Mutational analysis of a nanobody designed against a phosphopantetheine-binding protein

The target was a phosphopantetheine-binding protein from Haliscomenobacter, with the sequence: MAKKSKWTAEDRIIELIAWELNIPSSRINPHTDLVDDLYLDSVDKDLLIAKLESQFGVFLNQEQAAKIDTVRDASYFLQQNAA

The starting nanobody, numbered sequentially along the chain, was: QVQLVESGGGLVQPGGSLRLSCAASGSISSTSIMGWYRQAPGKQRELVAHIAGQGRTRYADSVKGRFTISRDNAKNTVYLQMNSLKPEDTAVYYCNERDLRGVSSGYRSGGGYDSWGQGTQVTVSS

Predicted structure:
Amino acid sequence: MAKKSKWTAEDRIIELIAWELNIPSSRINPHTDLVDDLYLDSVDKDLLIAKLESQFGVFLNQEQAAKIDTVRDASYFLQQNAA
Amino acid sequence: QVQLVESGGGLVQPGGSLRLSCAASGSISSTSIMGWYRQAPGKQRELVAHIAGQGRTRYADSVKGRFTISRDNAKNTVYLQMNSLKPEDTAVYYCNERDLRGVSSGYRSGGGYDSWGQGTQVTVSS
């Protein structure tokens, strides 16, 4: 099997976060906490989630967005709500 | 260079209502966050409400159910409808626009790009 022949949603999210924050993607993994590990405040987190929504063409409600703490959480909700 | 101009502040009795407006001159990113902050004498500036470009909102617990933030992208304007006002709501209210891109320092230490209005005074007194 090829080591990695296709980017996952988590891979894509990691690259988008790295781009938005101007940090190396190697600093980010699926368990990375958006606030605690990336030193974002709650407004920055909401802004980052909004940018991810735009890239995936998804609209999360407040309850769903409030459940996102990690990259893996973001992947779950963005994929679950993709059309 | 976005410029933000607040209006609609004033003196009102407890239980009254005010509507704040924040007009932006210049382009606002469709994915930026706009919000209202307030600062009472002797206190730190605190978030009141914000609205993302897609329309998702967040409110401070102290204002939930009483305040409503809304955004008119065609007019580059954000509004704060304030109902059931209390003396504790007395503060200078500031409009803010924030985006992540353009931060020269990288992480939250640079805080992303922030634009602030001049502030508008809201006084609630009996």
């Amino acid at each position: 099997m090829a080591k990695k022949s296709k980017w996952t949603a988590e891979d894509r999210i990691i690259e988008l976060i790295a781009w938005e924050l101007n940090i190396p993607s190697s600093r980010i993994n699926p368990h990375t906490d958006l606030v605690d590990d990336l030193y974002l405040d709650s407004v920055d987190k909401d802004l980052l989630i909004a940018k991810l929504e735009s890239q995936f063409g998804v609209f999360l409600n407040q309850e769903q967005a409030a459940k996102i703490d990690t990259v893996r959480d973001a992947s779950y909700f963005l994929q679950q709500n993709a059309a | 260079q976005v410029q933000l101009v607040e209006s609609g502040g004033g003196l009102v009795q407890p239980g009254g209502s005010l509507r704040l407006s924040c007009a932006a001159s210049g382009s606002i990113s469709s994915t930026s966050i706009m919000g209202w902050y307030r600062q009472a004498p002797g206190k730190q500036r605190e978030l009141v409400a914000h609205i993302a470009g897609q329309g998702r909102t967040r409110y401070a617990d102290s204002v939930k159910g009483r305040f409503t933030i809304s955004r008119d992208n065609a007019k580059n304007t954000v509004y704060l409808q304030m109902n059931s006002l209390k003396p504790e709501d007395t503060a200078v209210y500031y409009c803010n626009e924030r985006d992540l891109r353009g931060v020269s320092s990288g992480y939250r230490s640079g805080g992303g790009y922030d634009s602030w209005g001049q502030g508008t005074q809201v006084t609630v007194s009996s």

All structures and binding effects reported here were predicted by computation, and none was measured.

With T57V in CDR2 and G111E in CDR3, the binder was predicted to grip the target about as tightly as the starting design, which remained the baseline. Valine, like threonine, only grazed target Q62, and E111 lost the glycine's marginal contact with target D44. Elsewhere, binder T31 gained packing against target K51, while binder R101 left target W19 and E20. Both mutated positions appeared peripheral.

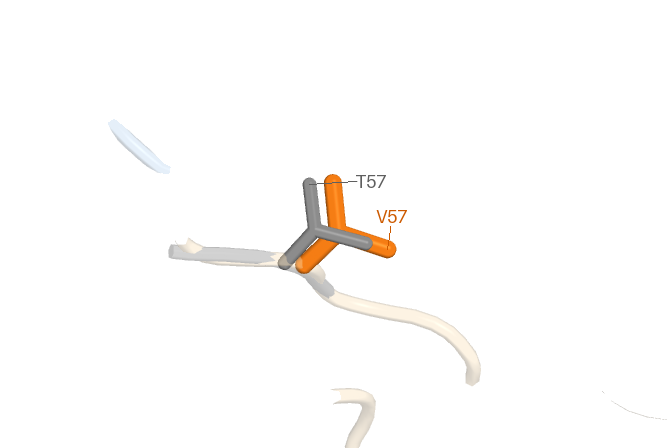
T57V is shown with the old side chain in gray and the new one in orange; target residues, blue in the close-ups, are too distant to appear here. The close-ups each come from a single predicted structure, whose polar contacts are dashed; the text goes by what most predictions agree on, which may be fewer bonds.

The predicted effect of Q54R in CDR2 and R98I in CDR3 was a large loss of binding. Q54 had hydrogen-bonded to the backbone of target A50 and rested against A50 and F59. R98 had formed salt bridges with target D41 and D44, which isoleucine cannot do. The variant could not be placed reliably on the target, and the contribution of each mutation was unresolved.

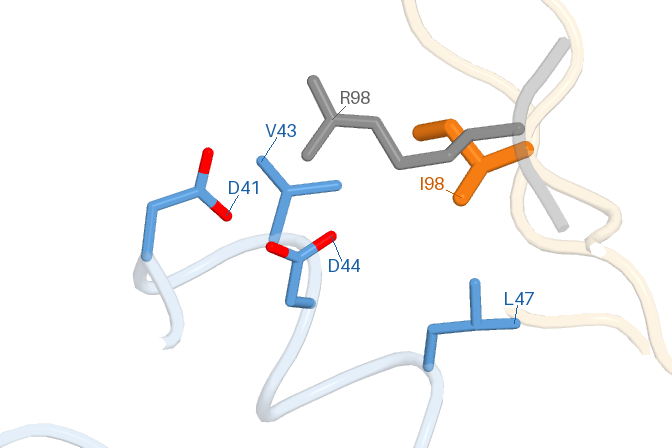
R98I is overlaid on the earlier design's pose, beside target D41, V43, D44 and L47.

The predicted affinity conferred by R56E in CDR2 and D99S in CDR3 fell far short of the baseline, again without a dependable pose. R56 had paired with target E53 and hydrogen-bonded to the backbone of L60, while D99 had paired with target K51. A glutamate would be expected to repel E53, and serine offers K51 no countercharge, so either mutation could have been responsible.

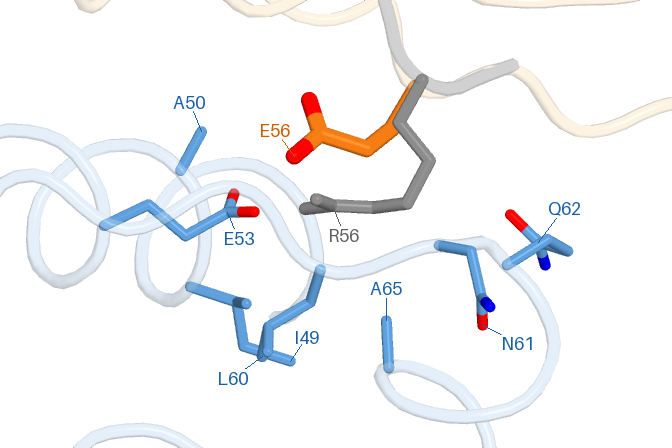
R56E is overlaid on the earlier design's pose, near target E53, L60, Q62 and A65.

When R101S and V103Y were introduced into CDR3, predicted binding stayed about the same, and the baseline was kept. Serine gave up the arginine's packing against target W19 and E20, whereas tyrosine brushed E20 from a position where valine had made no lasting contact. This stretch of the loop seemed to contribute little.

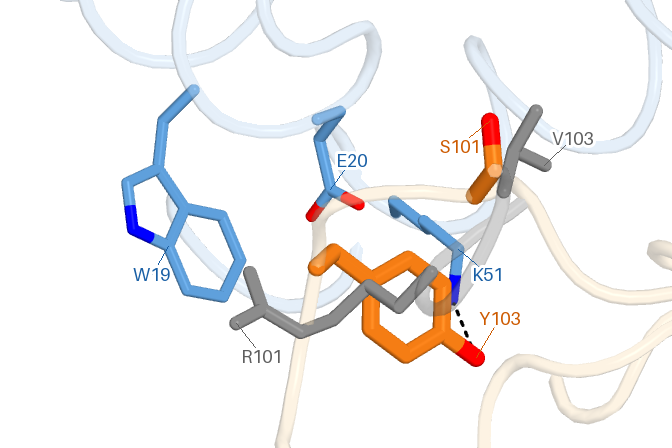
R101S and V103Y are shown with target W19, E20 and K51.

The CDR3 variant L100F had a higher predicted affinity than the baseline and replaced it. Leucine had lain against L21, D44, L47, L48 and K51, a largely hydrophobic patch on the target's helices. Phenylalanine kept these contacts and extended to E20, suggesting that its broader, flat ring filled the site more completely. Binder T31 also gained packing against K51, although R98 lost contact with target L47 and R101 with E20.

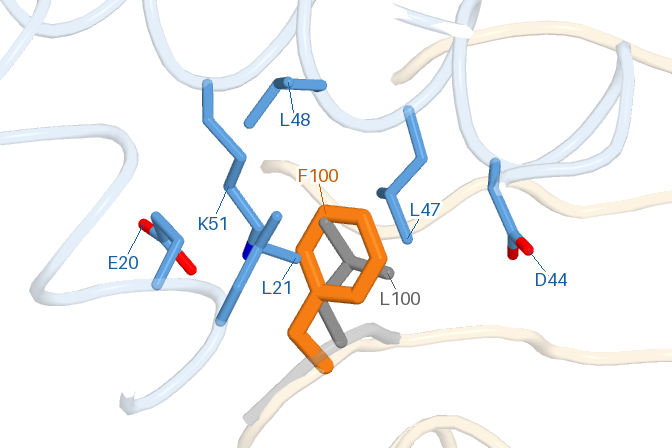
L100F is shown among target E20, L21, D44, L47, L48 and K51.

Relative to this new baseline, R58N in CDR2 was predicted to bind about equally well, and it was not retained. The salt bridge to target D46 became a hydrogen bond, and binder R56 gained a hydrogen bond to the D46 backbone and packing against target I49. A neutral polar partner for D46 therefore seemed adequate, perhaps helped by this adjustment.

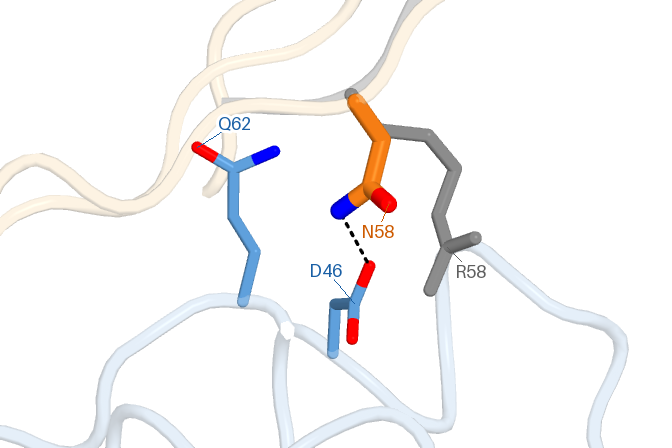
R58N is shown with target D46 and Q62.

Once I33W was made in CDR1, the modelled grip on the target was far looser. Isoleucine had sat against the helical residues V43, D46 and L47. Tryptophan kept D46 and L47 but exchanged V43 for A50, and binder R56 lost its packing on target Q62. The bulky indole probably could not settle against V43 as the compact, branched side chain had.

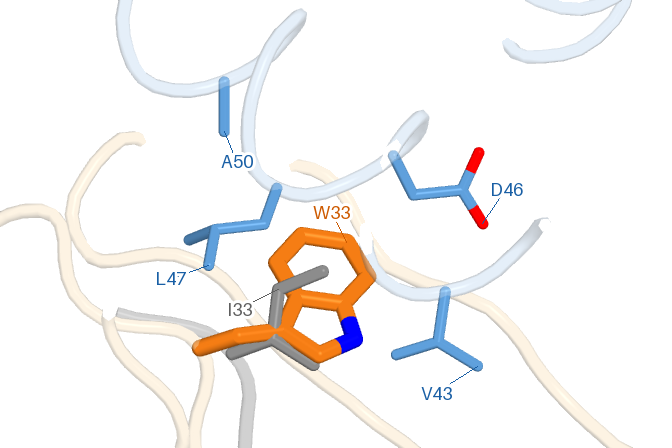
I33W is shown against target V43, D46, L47 and A50.

R58K had little effect on predicted binding, leaving the baseline unchanged. Lysine preserved the salt bridge with target D46. Taken with the asparagine variant, this suggested that position 58 could accept different hydrogen-bond donors and did not depend on arginine's guanidinium group.

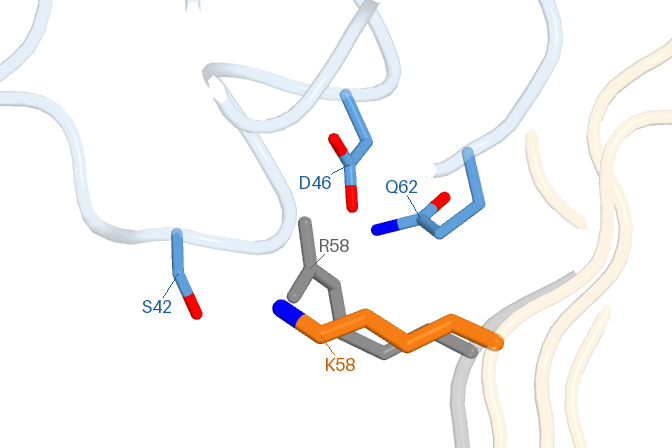
R58K is shown with target S42, D46 and Q62.

The computed affinity conferred by A52T in CDR2 and V103L in CDR3 exceeded that of the baseline, and both mutations were carried forward alongside L100F. Alanine had scarcely reached target A50, whereas the larger threonine packed against it. Neither valine nor leucine at 103 made a persistent target contact, but the backbone of binder G112 gained a hydrogen bond to target D44. Closing a small gap over A50 was a plausible explanation, although neither mutation was tested alone.

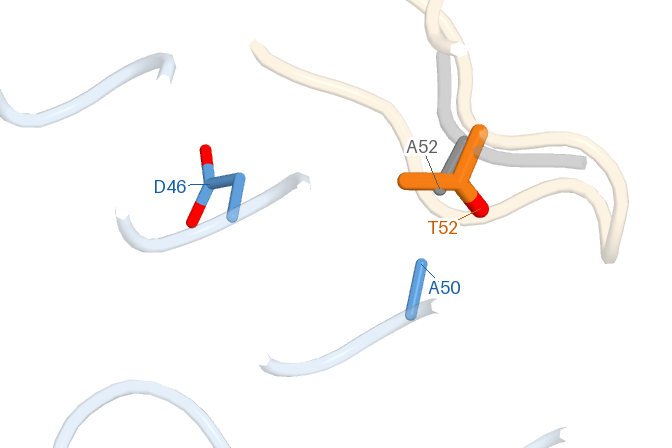
A52T is shown next to target D46 and A50.

When F100G was introduced, predicted binding weakened sharply. Glycine retained only slight contact with target L47 and K51, and the pose shifted. Binder L103 moved onto target L21 and D44, but R58 came close to the like-charged target K45. The hydrogen bond from binder T31 to K51 was lost, as was the packing of T52 on target A50 and of R56 on target F59. The ring thus appeared to hold the wider interface in position.

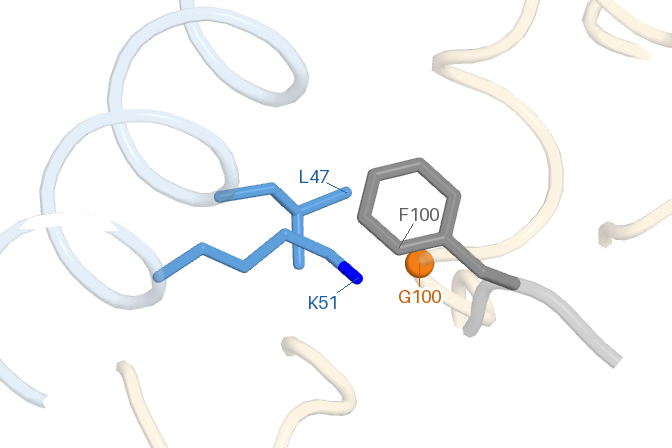
F100G is shown with target L47 and K51, with the old binder overlaid on the new pose.

The R98W variant had a much lower predicted affinity and no trustworthy pose. Arginine had bridged D41, in a target loop, and D44, in the adjoining helix, while packing on V43. Tryptophan offers ample surface for packing but no positive charge, which probably left these neighboring carboxylates without a suitable partner.

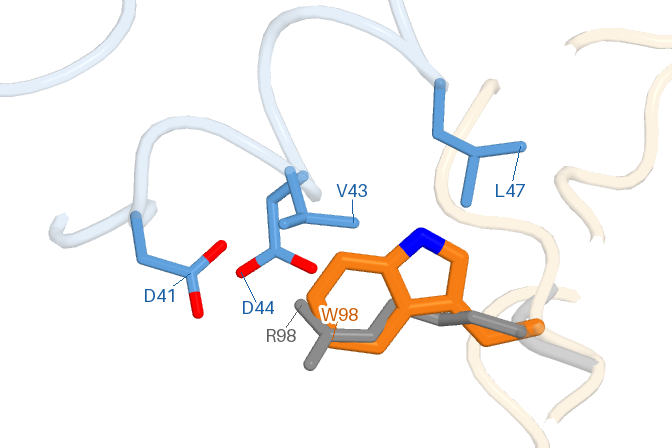
R98W is overlaid on the earlier design's pose, beside target D41, V43, D44 and L47.

Relative to the baseline, F100W was predicted to bind far worse. Tryptophan still touched target L21, L47, L48 and K51, but lost E20 and D44. As with glycine, the T31 hydrogen bond to K51 and the binder's packing from T52 to A50 and from R56 to F59 disappeared. The site evidently favored a particular size and shape, with phenylalanine fitting better than either smaller or larger residues.

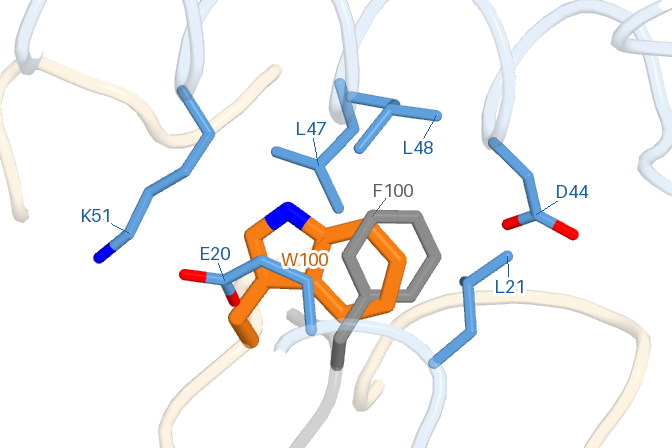
F100W is shown among target E20, L21, D44, L47, L48 and K51.

With D99L, the binder was expected to hold the target much more loosely. Leucine forfeited the salt bridge with target K51 and only skimmed L47. Binder T31 also stopped packing on K51, R56 left target F59, and the G112 hydrogen bond to target D44 was lost. Despite lying next to the hydrophobic F100, position 99 appeared to need a negative charge.

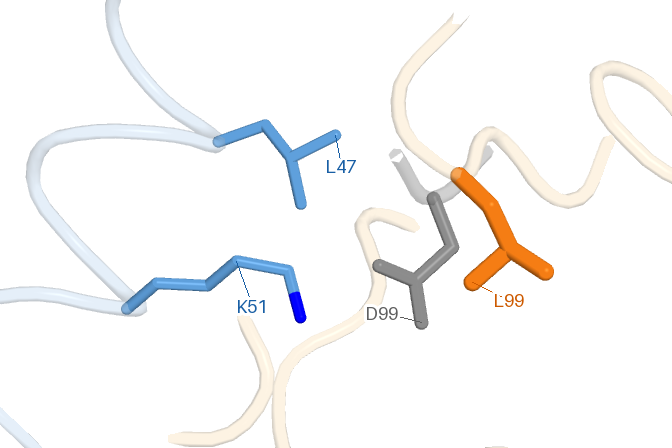
D99L is shown with target L47 and K51.

The combined effect of R98K and D99T was a large reduction in predicted binding. Lysine kept the positive charge and packed on target V43 and L47, yet bridged neither D41 nor D44. Threonine lost the pairing with target K51 and made only slight contact with L47. Binder R56 gained target N61 but lost F59, and the T31 hydrogen bond and T52 packing also disappeared. Arginine's forked head group may be better suited to spanning both aspartates, but the simultaneous loss of D99 prevented a firm conclusion.

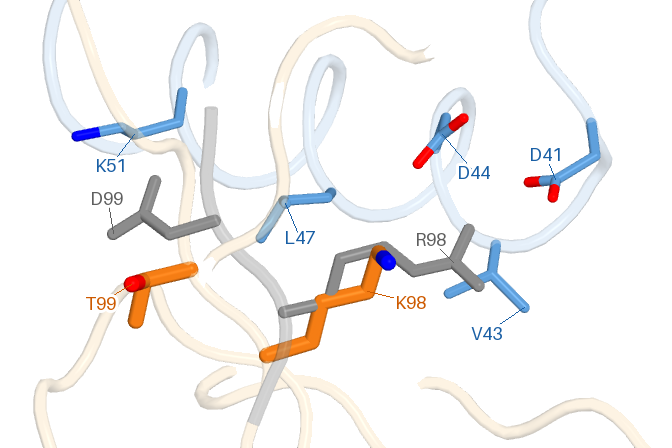
R98K and D99T are shown with target D41, V43, D44, L47 and K51.

The affinity predicted for R56Q with R58I trailed the baseline by a wide margin, and no convincing pose emerged. Together, the mutations removed the CDR2 salt bridges to target E53 and D46. R56 had also packed along target F59, Q62 and A65. Position 58 had tolerated polar replacements, but isoleucine cannot hydrogen-bond to D46, so the loss could not be assigned to R56Q alone.

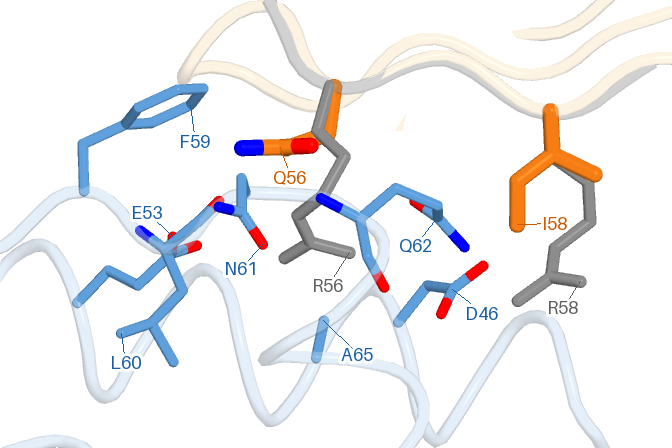
R56Q and R58I are overlaid on the earlier design's pose, near target D46, E53, F59, Q62 and A65.

When R98I was introduced on its own, predicted binding fell steeply and the pose was again uncertain. Isoleucine might suit target V43, but it cannot replace the salt bridges to D41 and D44. In agreement with R98W, this pointed to charge pairing as the arginine's main contribution, and it suggested that R98I could have sufficed for the earlier loss seen with Q54R.

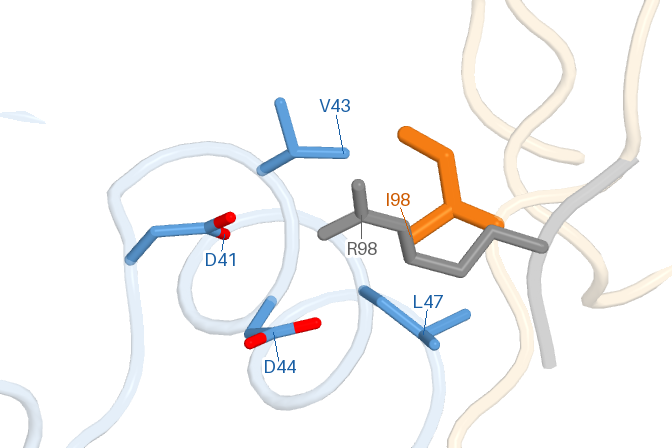
R98I is overlaid on the earlier design's pose, with target D41, V43, D44 and L47.

The variant combining I33R and Q54H had a far lower predicted affinity and could not be positioned with confidence. I33 had packed on target V43, D46 and L47, and Q54 on target F59. Although D46 offered a possible countercharge, a long, charged arginine may have fitted poorly between the nonpolar V43 and L47. Any effect of the histidine could not be separated from this.

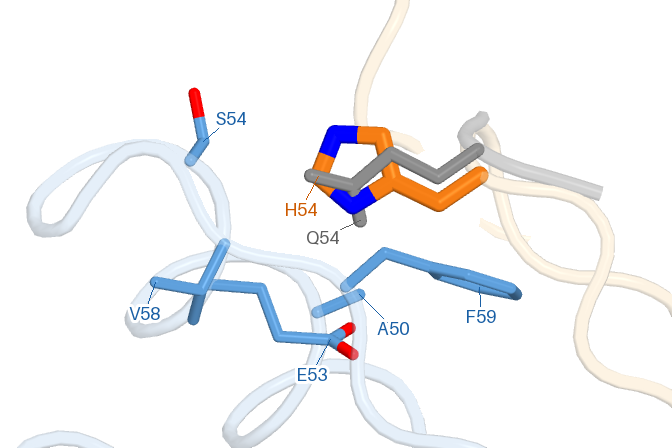
Q54H is shown near target A50, E53, S54, V58 and F59.

The best design overall carried A52T, L100F and V103L. It was predicted to bind far better than the starting nanobody, with a confidently modelled interface, and had the sequence: QVQLVESGGGLVQPGGSLRLSCAASGSISSTSIMGWYRQAPGKQRELVAHITGQGRTRYADSVKGRFTISRDNAKNTVYLQMNSLKPEDTAVYYCNERDFRGLSSGYRSGGGYDSWGQGTQVTVSS

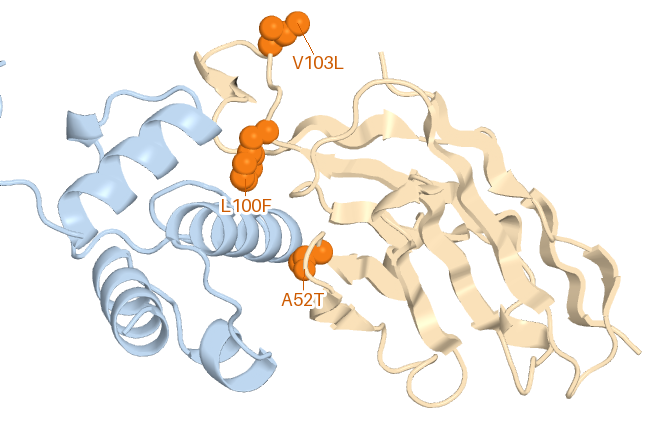
The final complex is shown with the target in pale blue, the binder in pale orange and the side chains that differ from the start as orange spheres.

For this target, the predictions favored closely fitted hydrophobic side chains flanked by complementary charges. In CDR3, they favored phenylalanine at 100 against target L21, L47 and L48, arginine at 98 for D41 and D44, and aspartate at 99 for K51. In CDR1, a compact isoleucine at 33 suited target V43 and L47. In CDR2, the favored design had threonine at 52 over target A50, arginine at 56 facing E53 and a hydrogen-bond donor at 58 for D46, although the roles of 52 and 56 were never isolated. Binder T31 and H50 hydrogen-bonded to target K51 and D46, respectively, but were not varied, while positions 57, 101, 103 and 111 appeared permissive. The predictions argued against tryptophan at 33 or 100, against removing the side chain at 100, and against trading the charges at 98 or 99 for hydrophobic bulk.